# Reshaping a nanobody against a Flavobacteriaceae sorting domain

The nanobody in this study covers a patch of short strands and connecting loops on a secretion system C-terminal sorting domain-containing protein from Flavobacteriaceae. The patch mixes charged and nonpolar side chains with exposed backbone. All structures here are computed, and every change in binding is a prediction, with no measurement behind it.

Target: MFVLNNGAVTDIVIDGTNLGTADNTIAGFSYYPNPTTGVLNLRSVDNIENVSIYNLLGQRVMDSRVDATSSQLDVSALSPGTYLMKVSVNGQIGTYKVLKD

Starting nanobody: QVQLVESGGGVVQPGRSLRLSCAASGSLSGLNTMGWYRQAPGKQRELVASIFSRSGIINYADSVKGRFTISRDNSKNTMYLQMNSLKPEDTAVYYCYARLAYDLYGPVRRYDDYWGQGTQVTVSS

Residues are numbered sequentially along each chain, without an antibody numbering scheme. At the start, the binder's CDR2 loop lies over target S71 to A77, CDR3 follows target Q59 to D63, and framework residues L47 and W115 meet target D67 and R65. Each round mutates the best design so far, called the reference, and is compared with it. Mutations are always in the binder.

## Round 1: N59T

N59 in CDR2 rests against target S71 and hydrogen-bonds to the backbone of Q72. Can threonine, another small polar residue, do the same job?

Predicted affinity falls sharply, and the model finds no reliable pose. Threonine is shorter and branches close to the main chain, so it may not reach the backbone that the asparagine amide engages. The starting design remains the reference.

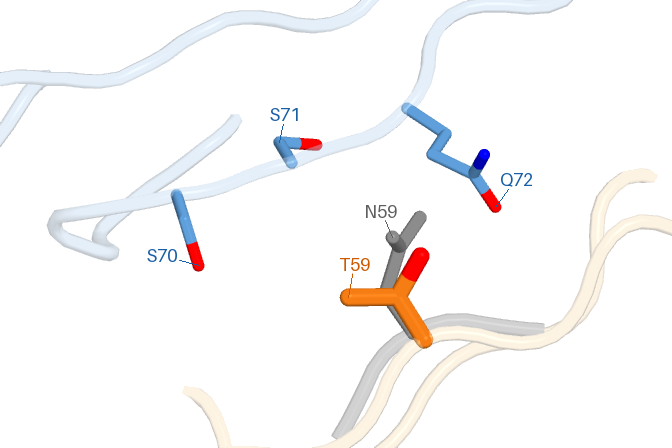
N59T, overlaid on the reference pose near target S71 and Q72, with the old side chain gray, the new one orange and target residues blue. Each close-up shows one of several predicted models, with close polar atoms joined by dashes; some don't hold up in repeat predictions, and the text doesn't count them.

## Round 2: V108W and R109F

In CDR3, V108 lies against target Q59 and R109 against target V61. What happens when both become aromatic?

The pair is expected to hurt badly, and the binder has no convincing placement. Two rigid rings may crowd this stretch of the target, though either could be responsible. Neither is kept.

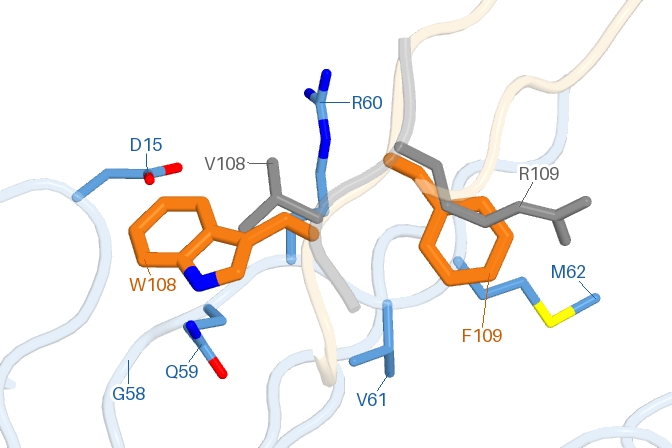
V108W and R109F, overlaid on the reference pose near target Q59, R60 and V61.

## Round 3: Y105W, V108Y and Y111H

All three sites are in CDR3. Y105 has no steady partner, V108 touches target Q59, and Y111 covers target M62 and D63 while hydrogen-bonding to the D63 backbone. How does a new set of rings fare?

It underperforms by a wide margin in silico, with no dependable pose. Position 108 has again received a bulky residue, but the other two mutations prevent a firm conclusion. The reference stands.

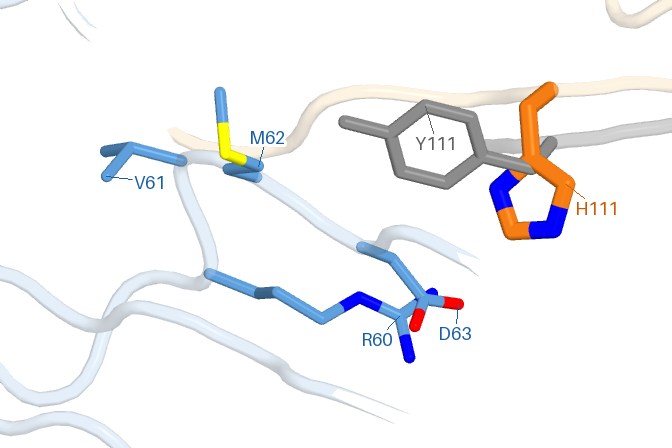
Y111H beside target V61, M62 and D63.

## Round 4: N59H, Y97V and Y111F

N59 and Y111 hydrogen-bond to the target backbone at Q72 and D63, respectively, while Y97 in CDR3 only grazes target R65. What follows from changing all three?

Predicted binding is greatly reduced, and the complex cannot be modelled with confidence. Phenylalanine lacks tyrosine's hydroxyl, and histidine places its polar atoms differently from asparagine, so both backbone bonds may be at risk. The set is dropped with no single cause identified.

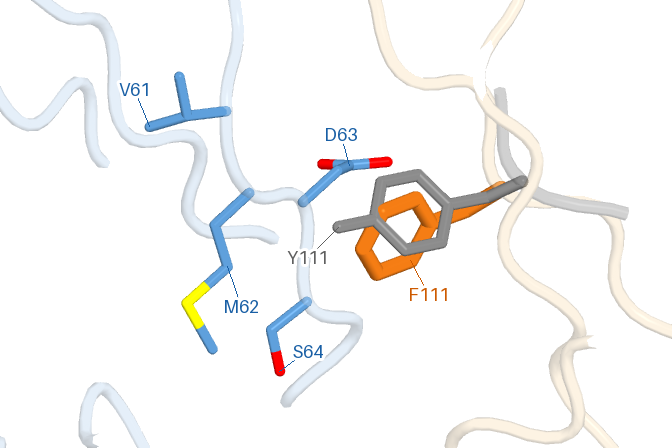
Y111F, overlaid on the reference pose near target M62 and D63.

## Round 5: Y111G

Glycine removes the whole side chain with which Y111 covers target M62 and D63. What does that do to the complex?

Predicted affinity rises, and Y111G enters the reference. G111 only brushes D63, and the pose shifts. Framework Y37 gains a hydrogen bond to target R65, R99 in CDR3 gains one to target N50, and V108 moves from target Q59 to R60. P107 loses its hold on target V61.

The missing ring, or the added flexibility, plausibly lets the binder settle differently. The benefit may therefore depend on the neighbouring residues.

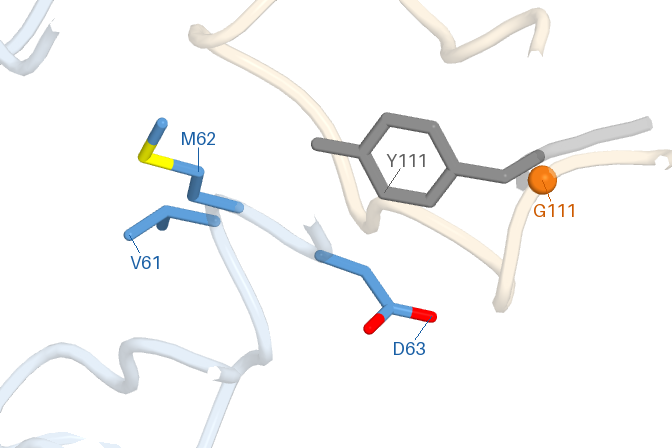
Y111G beside target V61, M62 and D63.

## Round 6: F52Q, V108Y and R110K

F52 in CDR2 sits against target L73 and D74. V108 now contacts target R60, including through a backbone hydrogen bond, and R110 lightly touches target N50, R60 and D63. How do these three substitutions compare?

The variant is far weaker in silico and yields no trustworthy pose, so it is set aside. Glutamine gives up a flat, nonpolar face beside L73, which could be costly, but the large ring at 108 is another suspect.

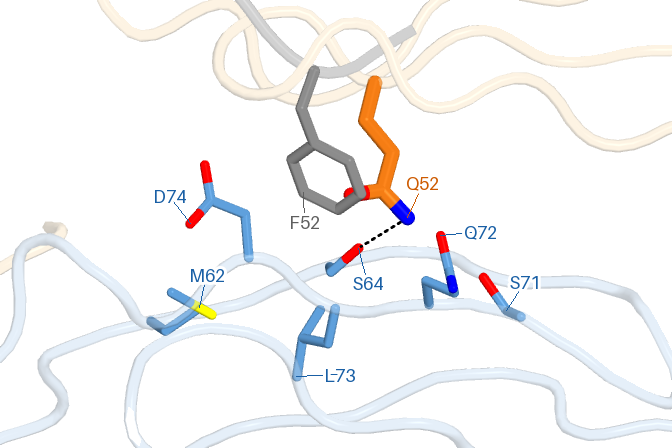
F52Q beside target L73 and D74.

## Round 7: F52Y

This mutation keeps the ring that F52 lays against target L73 and D74 and adds a hydroxyl. Does one extra oxygen matter?

In this background it is expected to hurt severely, and no pose is well supported. There are no new contacts to explain such a large effect from such a small change. The reference keeps F52.

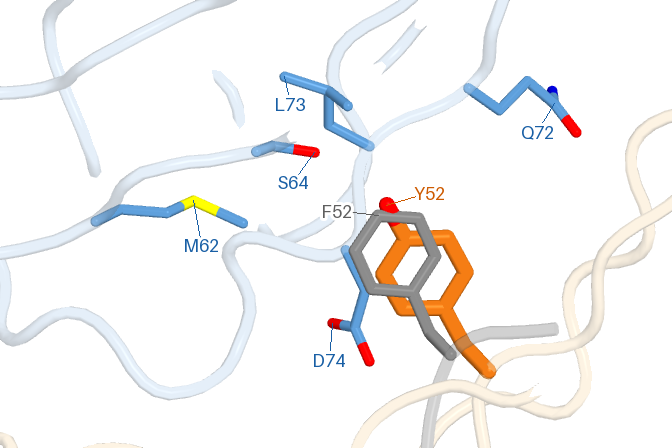
F52Y beside target L73 and D74.

## Round 8: N32G, L104F and D113N

N32 in CDR1 hydrogen-bonds to target S64. In CDR3, D113 forms a salt bridge with target R65, while L104 has no consistent contact. What is the combined effect?

Predicted affinity drops steeply, and the binder's position becomes uncertain. Glycine has no side chain to offer S64, and asparagine has no charge to pair with R65. Those losses could explain the result, although L104F may contribute. None is carried forward.

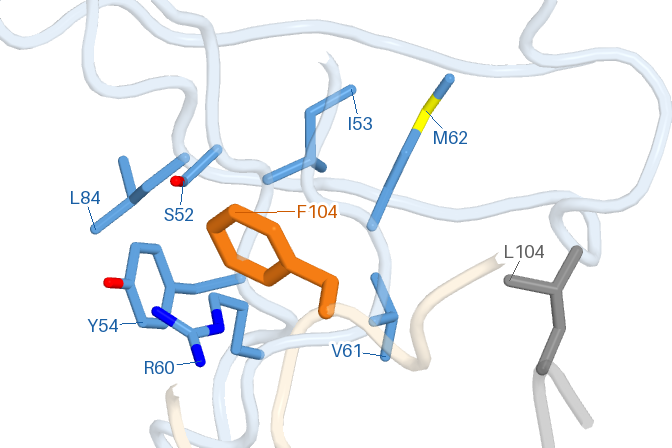
L104F, overlaid on the reference pose near target R60, V61 and M62.

## Round 9: L104M

L104 still lacks a stable partner on the target. Does the longer, more flexible methionine change anything?

Predicted binding is essentially unchanged. M104 reaches target L78, and binder Y102 gains a hydrogen bond to target R60 and a contact with M62. These additions bring no clear predicted benefit, a reminder that more contact need not mean a better design. The reference retains L104.

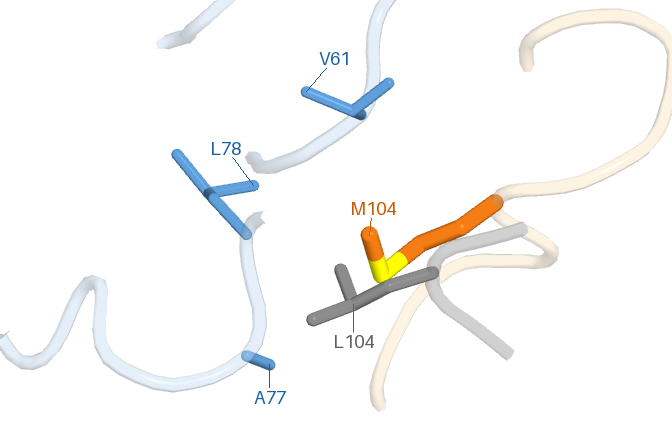
L104M beside target A77 and L78.

## Round 10: R54K, L104F and R109Y

R54 in CDR2 leans on target A77, L104 is unengaged, and R109 skims target R60 and D63. What comes of exchanging one positive residue for another and adding two rings?

The combination underperforms heavily in silico, without a credible pose. L104F and an aromatic at 109 have each appeared in a poor variant before, but never alone, and lysine may also fit differently from arginine. The reference is unchanged.

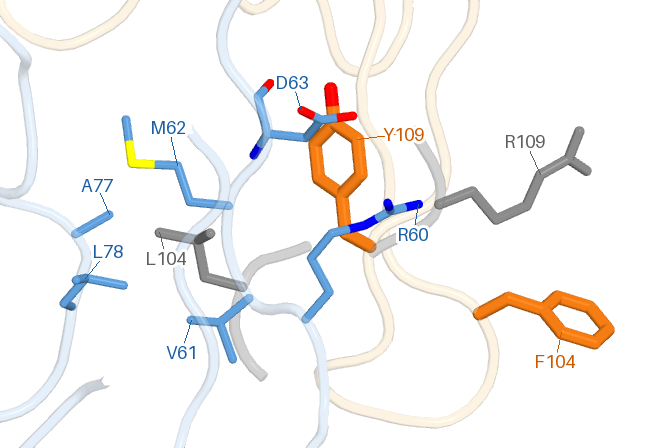
R109Y and L104F, overlaid on the reference pose near target R60, D63 and A77.

## Round 11: F52Y, I58T and R109P

F52 contacts target L73 and D74, I58 in CDR2 grazes target Q72, and R109 skims target R60 and D63. How does F52Y behave alongside these two mutations?

Predicted binding is improved, and all three join the reference. Y52 keeps the contacts of phenylalanine, T58 still only grazes Q72, and P109 has no steady partner, so the contacts do not explain the gain.

Since F52Y alone fares badly on the same background, I58T, R109P or both must alter the outcome. Proline might stiffen CDR3 in a useful shape, but no variant tests that separately.

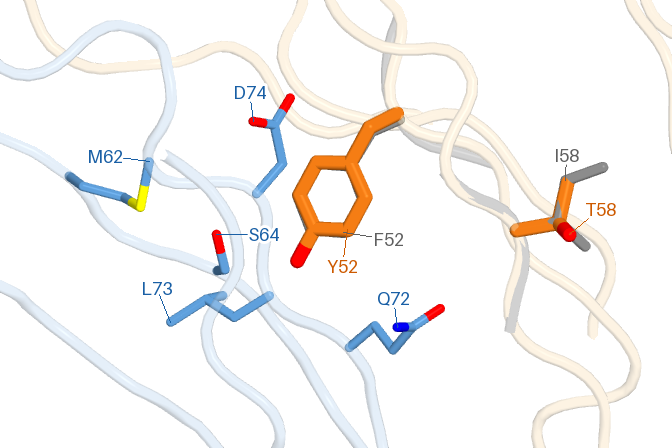
F52Y and I58T near target Q72, L73 and D74.

## Round 12: R99Q and G111Y

R99 lies along target D63, S64 and R65. It hydrogen-bonds to target N50 and forms a salt bridge with D63, but also sits near the like charge of R65. G111 hardly meets D63. What happens when 99 becomes neutral and tyrosine returns to 111?

The pair outperforms the reference in silico and is carried forward. Q99 hydrogen-bonds to the target's D63 backbone, while Y111 covers M62 and D63 and bonds to the V61 backbone.

The pose shifts again. Binder Y37 trades its hydrogen bonds with target R65 and D67 for one to the R65 backbone. Binder L47 pairs backbone to backbone with D67 and touches A68, and R54 leaves target A77.

Glutamine may relieve repulsion from R65 and leave room for the tyrosine. That would fit glycine being favored beside R99 in round 5, although neither mutation is isolated here.

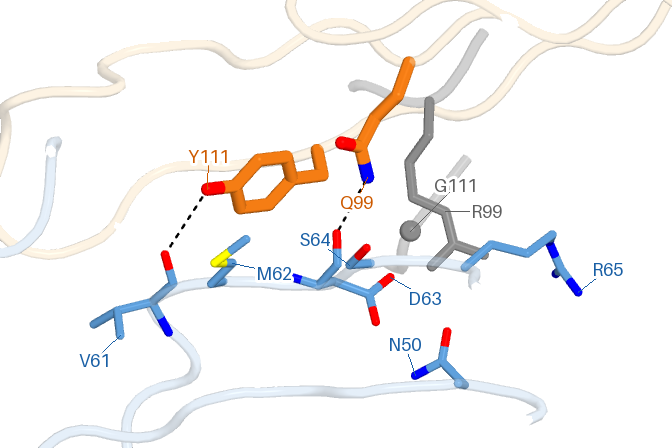
R99Q and G111Y beside target V61, M62, D63 and R65.

## Round 13: I57Q and Y97Q

I57 in CDR2 rests on target D74, and Y97 has only a glancing contact with target R65. Can glutamine serve at both sites?

Predicted affinity falls a long way, and no reliable pose emerges. Flexible polar chains may replace the compact packing of isoleucine poorly, or remove support that tyrosine gives within the binder. Both mutations are discarded.

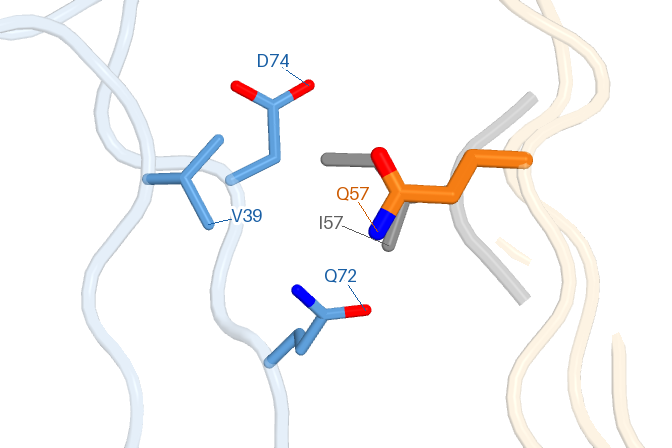
I57Q, overlaid on the reference pose near target V39, Q72 and D74.

## Round 14: Y105F and Y111H

Y105 now touches target A77, while Y111 covers target M62 and D63 and bonds to the V61 backbone. What do slightly smaller rings do here?

They are expected to hurt substantially, and the reference stays. F105 leaves A77 and just brushes target Q59, while H111 retains only the D63 contact. Binder Y37 and L47 also lose their bonds to the target backbone, and new contacts with target D67, Q72 and R60 apparently do not compensate. Histidine may be too short to span this strand, though Y105F could share the blame.

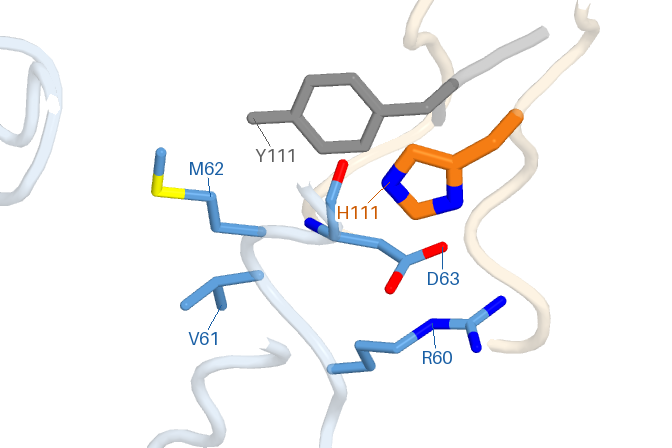
Y111H beside target V61, M62 and D63.

## Round 15: R54S and L104E

R54 now forms a salt bridge with target D74 and a hydrogen bond to S76. L104 sits against target A77. How do serine and glutamate fare in their places?

Predicted binding is strongly reduced, so neither is adopted. Both new residues lose steady contact, binder Y105 comes off A77, and Y37 loses its bond to the target's R65 backbone. New contacts with target Q72 and T69 do not rescue the design. Serine probably lacks the reach and charge for D74, and glutamate seems a poor partner for a nonpolar alanine.

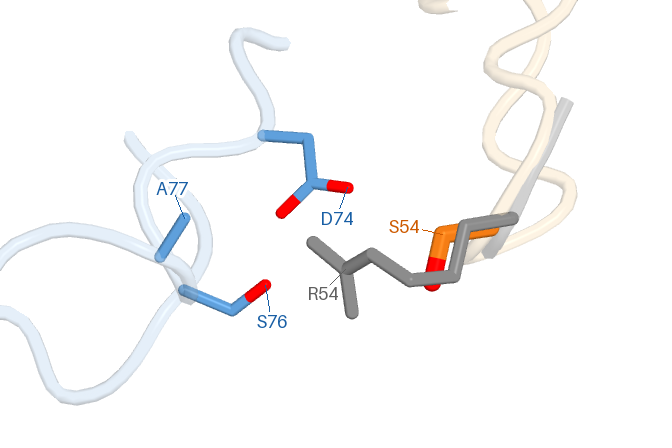
R54S beside target D74, S76 and A77.

## Round 16: R54H and I57A

R54 engages target D74 and S76, and I57 also lies against D74. What is the effect of shortening both?

The design underperforms markedly in silico and has no well-defined pose. Histidine is shorter than arginine and mostly uncharged, while alanine offers little packing surface, so the pair may strip too much from around D74. The reference is retained.

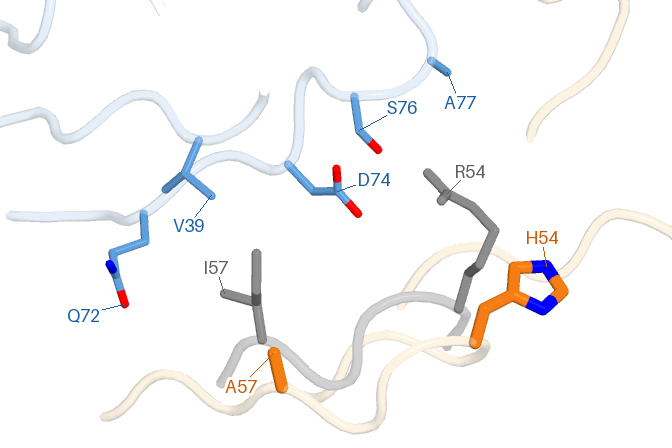
R54H and I57A, overlaid on the reference pose near target D74 and S76.

## The final design

The best design overall comes from round 12. It differs from the start by F52Y, I58T, R99Q and R109P, with position 111 back at tyrosine. Its predicted binding is far better than the start's, and its interface is modelled with confidence.

Final nanobody: QVQLVESGGGVVQPGRSLRLSCAASGSLSGLNTMGWYRQAPGKQRELVASIYSRSGITNYADSVKGRFTISRDNSKNTMYLQMNSLKPEDTAVYYCYAQLAYDLYGPVPRYDDYWGQGTQVTVSS

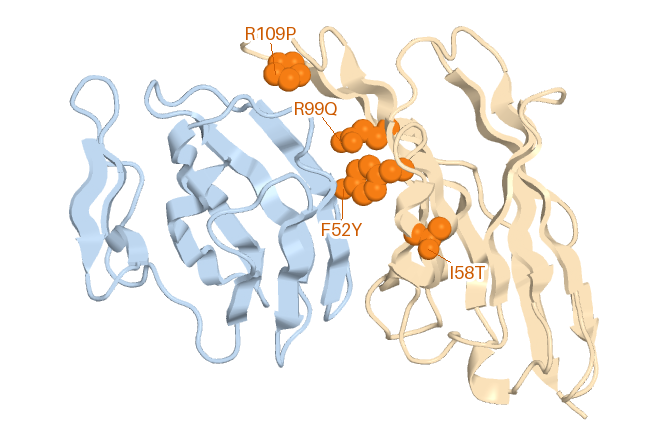
The final complex, with the target pale blue, the binder pale orange and side chains that differ from the start as orange spheres.

## What this target wants from a binder

Around target D74, the predictions favor a well-filled CDR2. Binder Y52 covers L73 and bonds to the D74 backbone, R54 supplies a long positive side chain, S55 a small hydrogen-bonding one, and I57 nonpolar bulk. Nearby, the amide of N59 suits the Q72 backbone, and binder L104 and Y105 cover A77.

Along target V61 to D63, they favor hydrogen bonds to the backbone, from a neutral Q99 paired with an aromatic Y111. Compact V108 and P109 lie against Q59 and V61. The framework contributes too: Y37 and W115 meet target R65, R45 forms a salt bridge with D67, and L47 pairs with the D67 backbone.

The predictions argue against threonine at 59, and against combinations that put aromatics at 108 or 109, histidine at 111, or replacements at 54 or 57. Most of that evidence comes from grouped mutations, so it is tentative for any one site. Positions 52 and 111 show that the preferred residue can depend on the rest of the binder.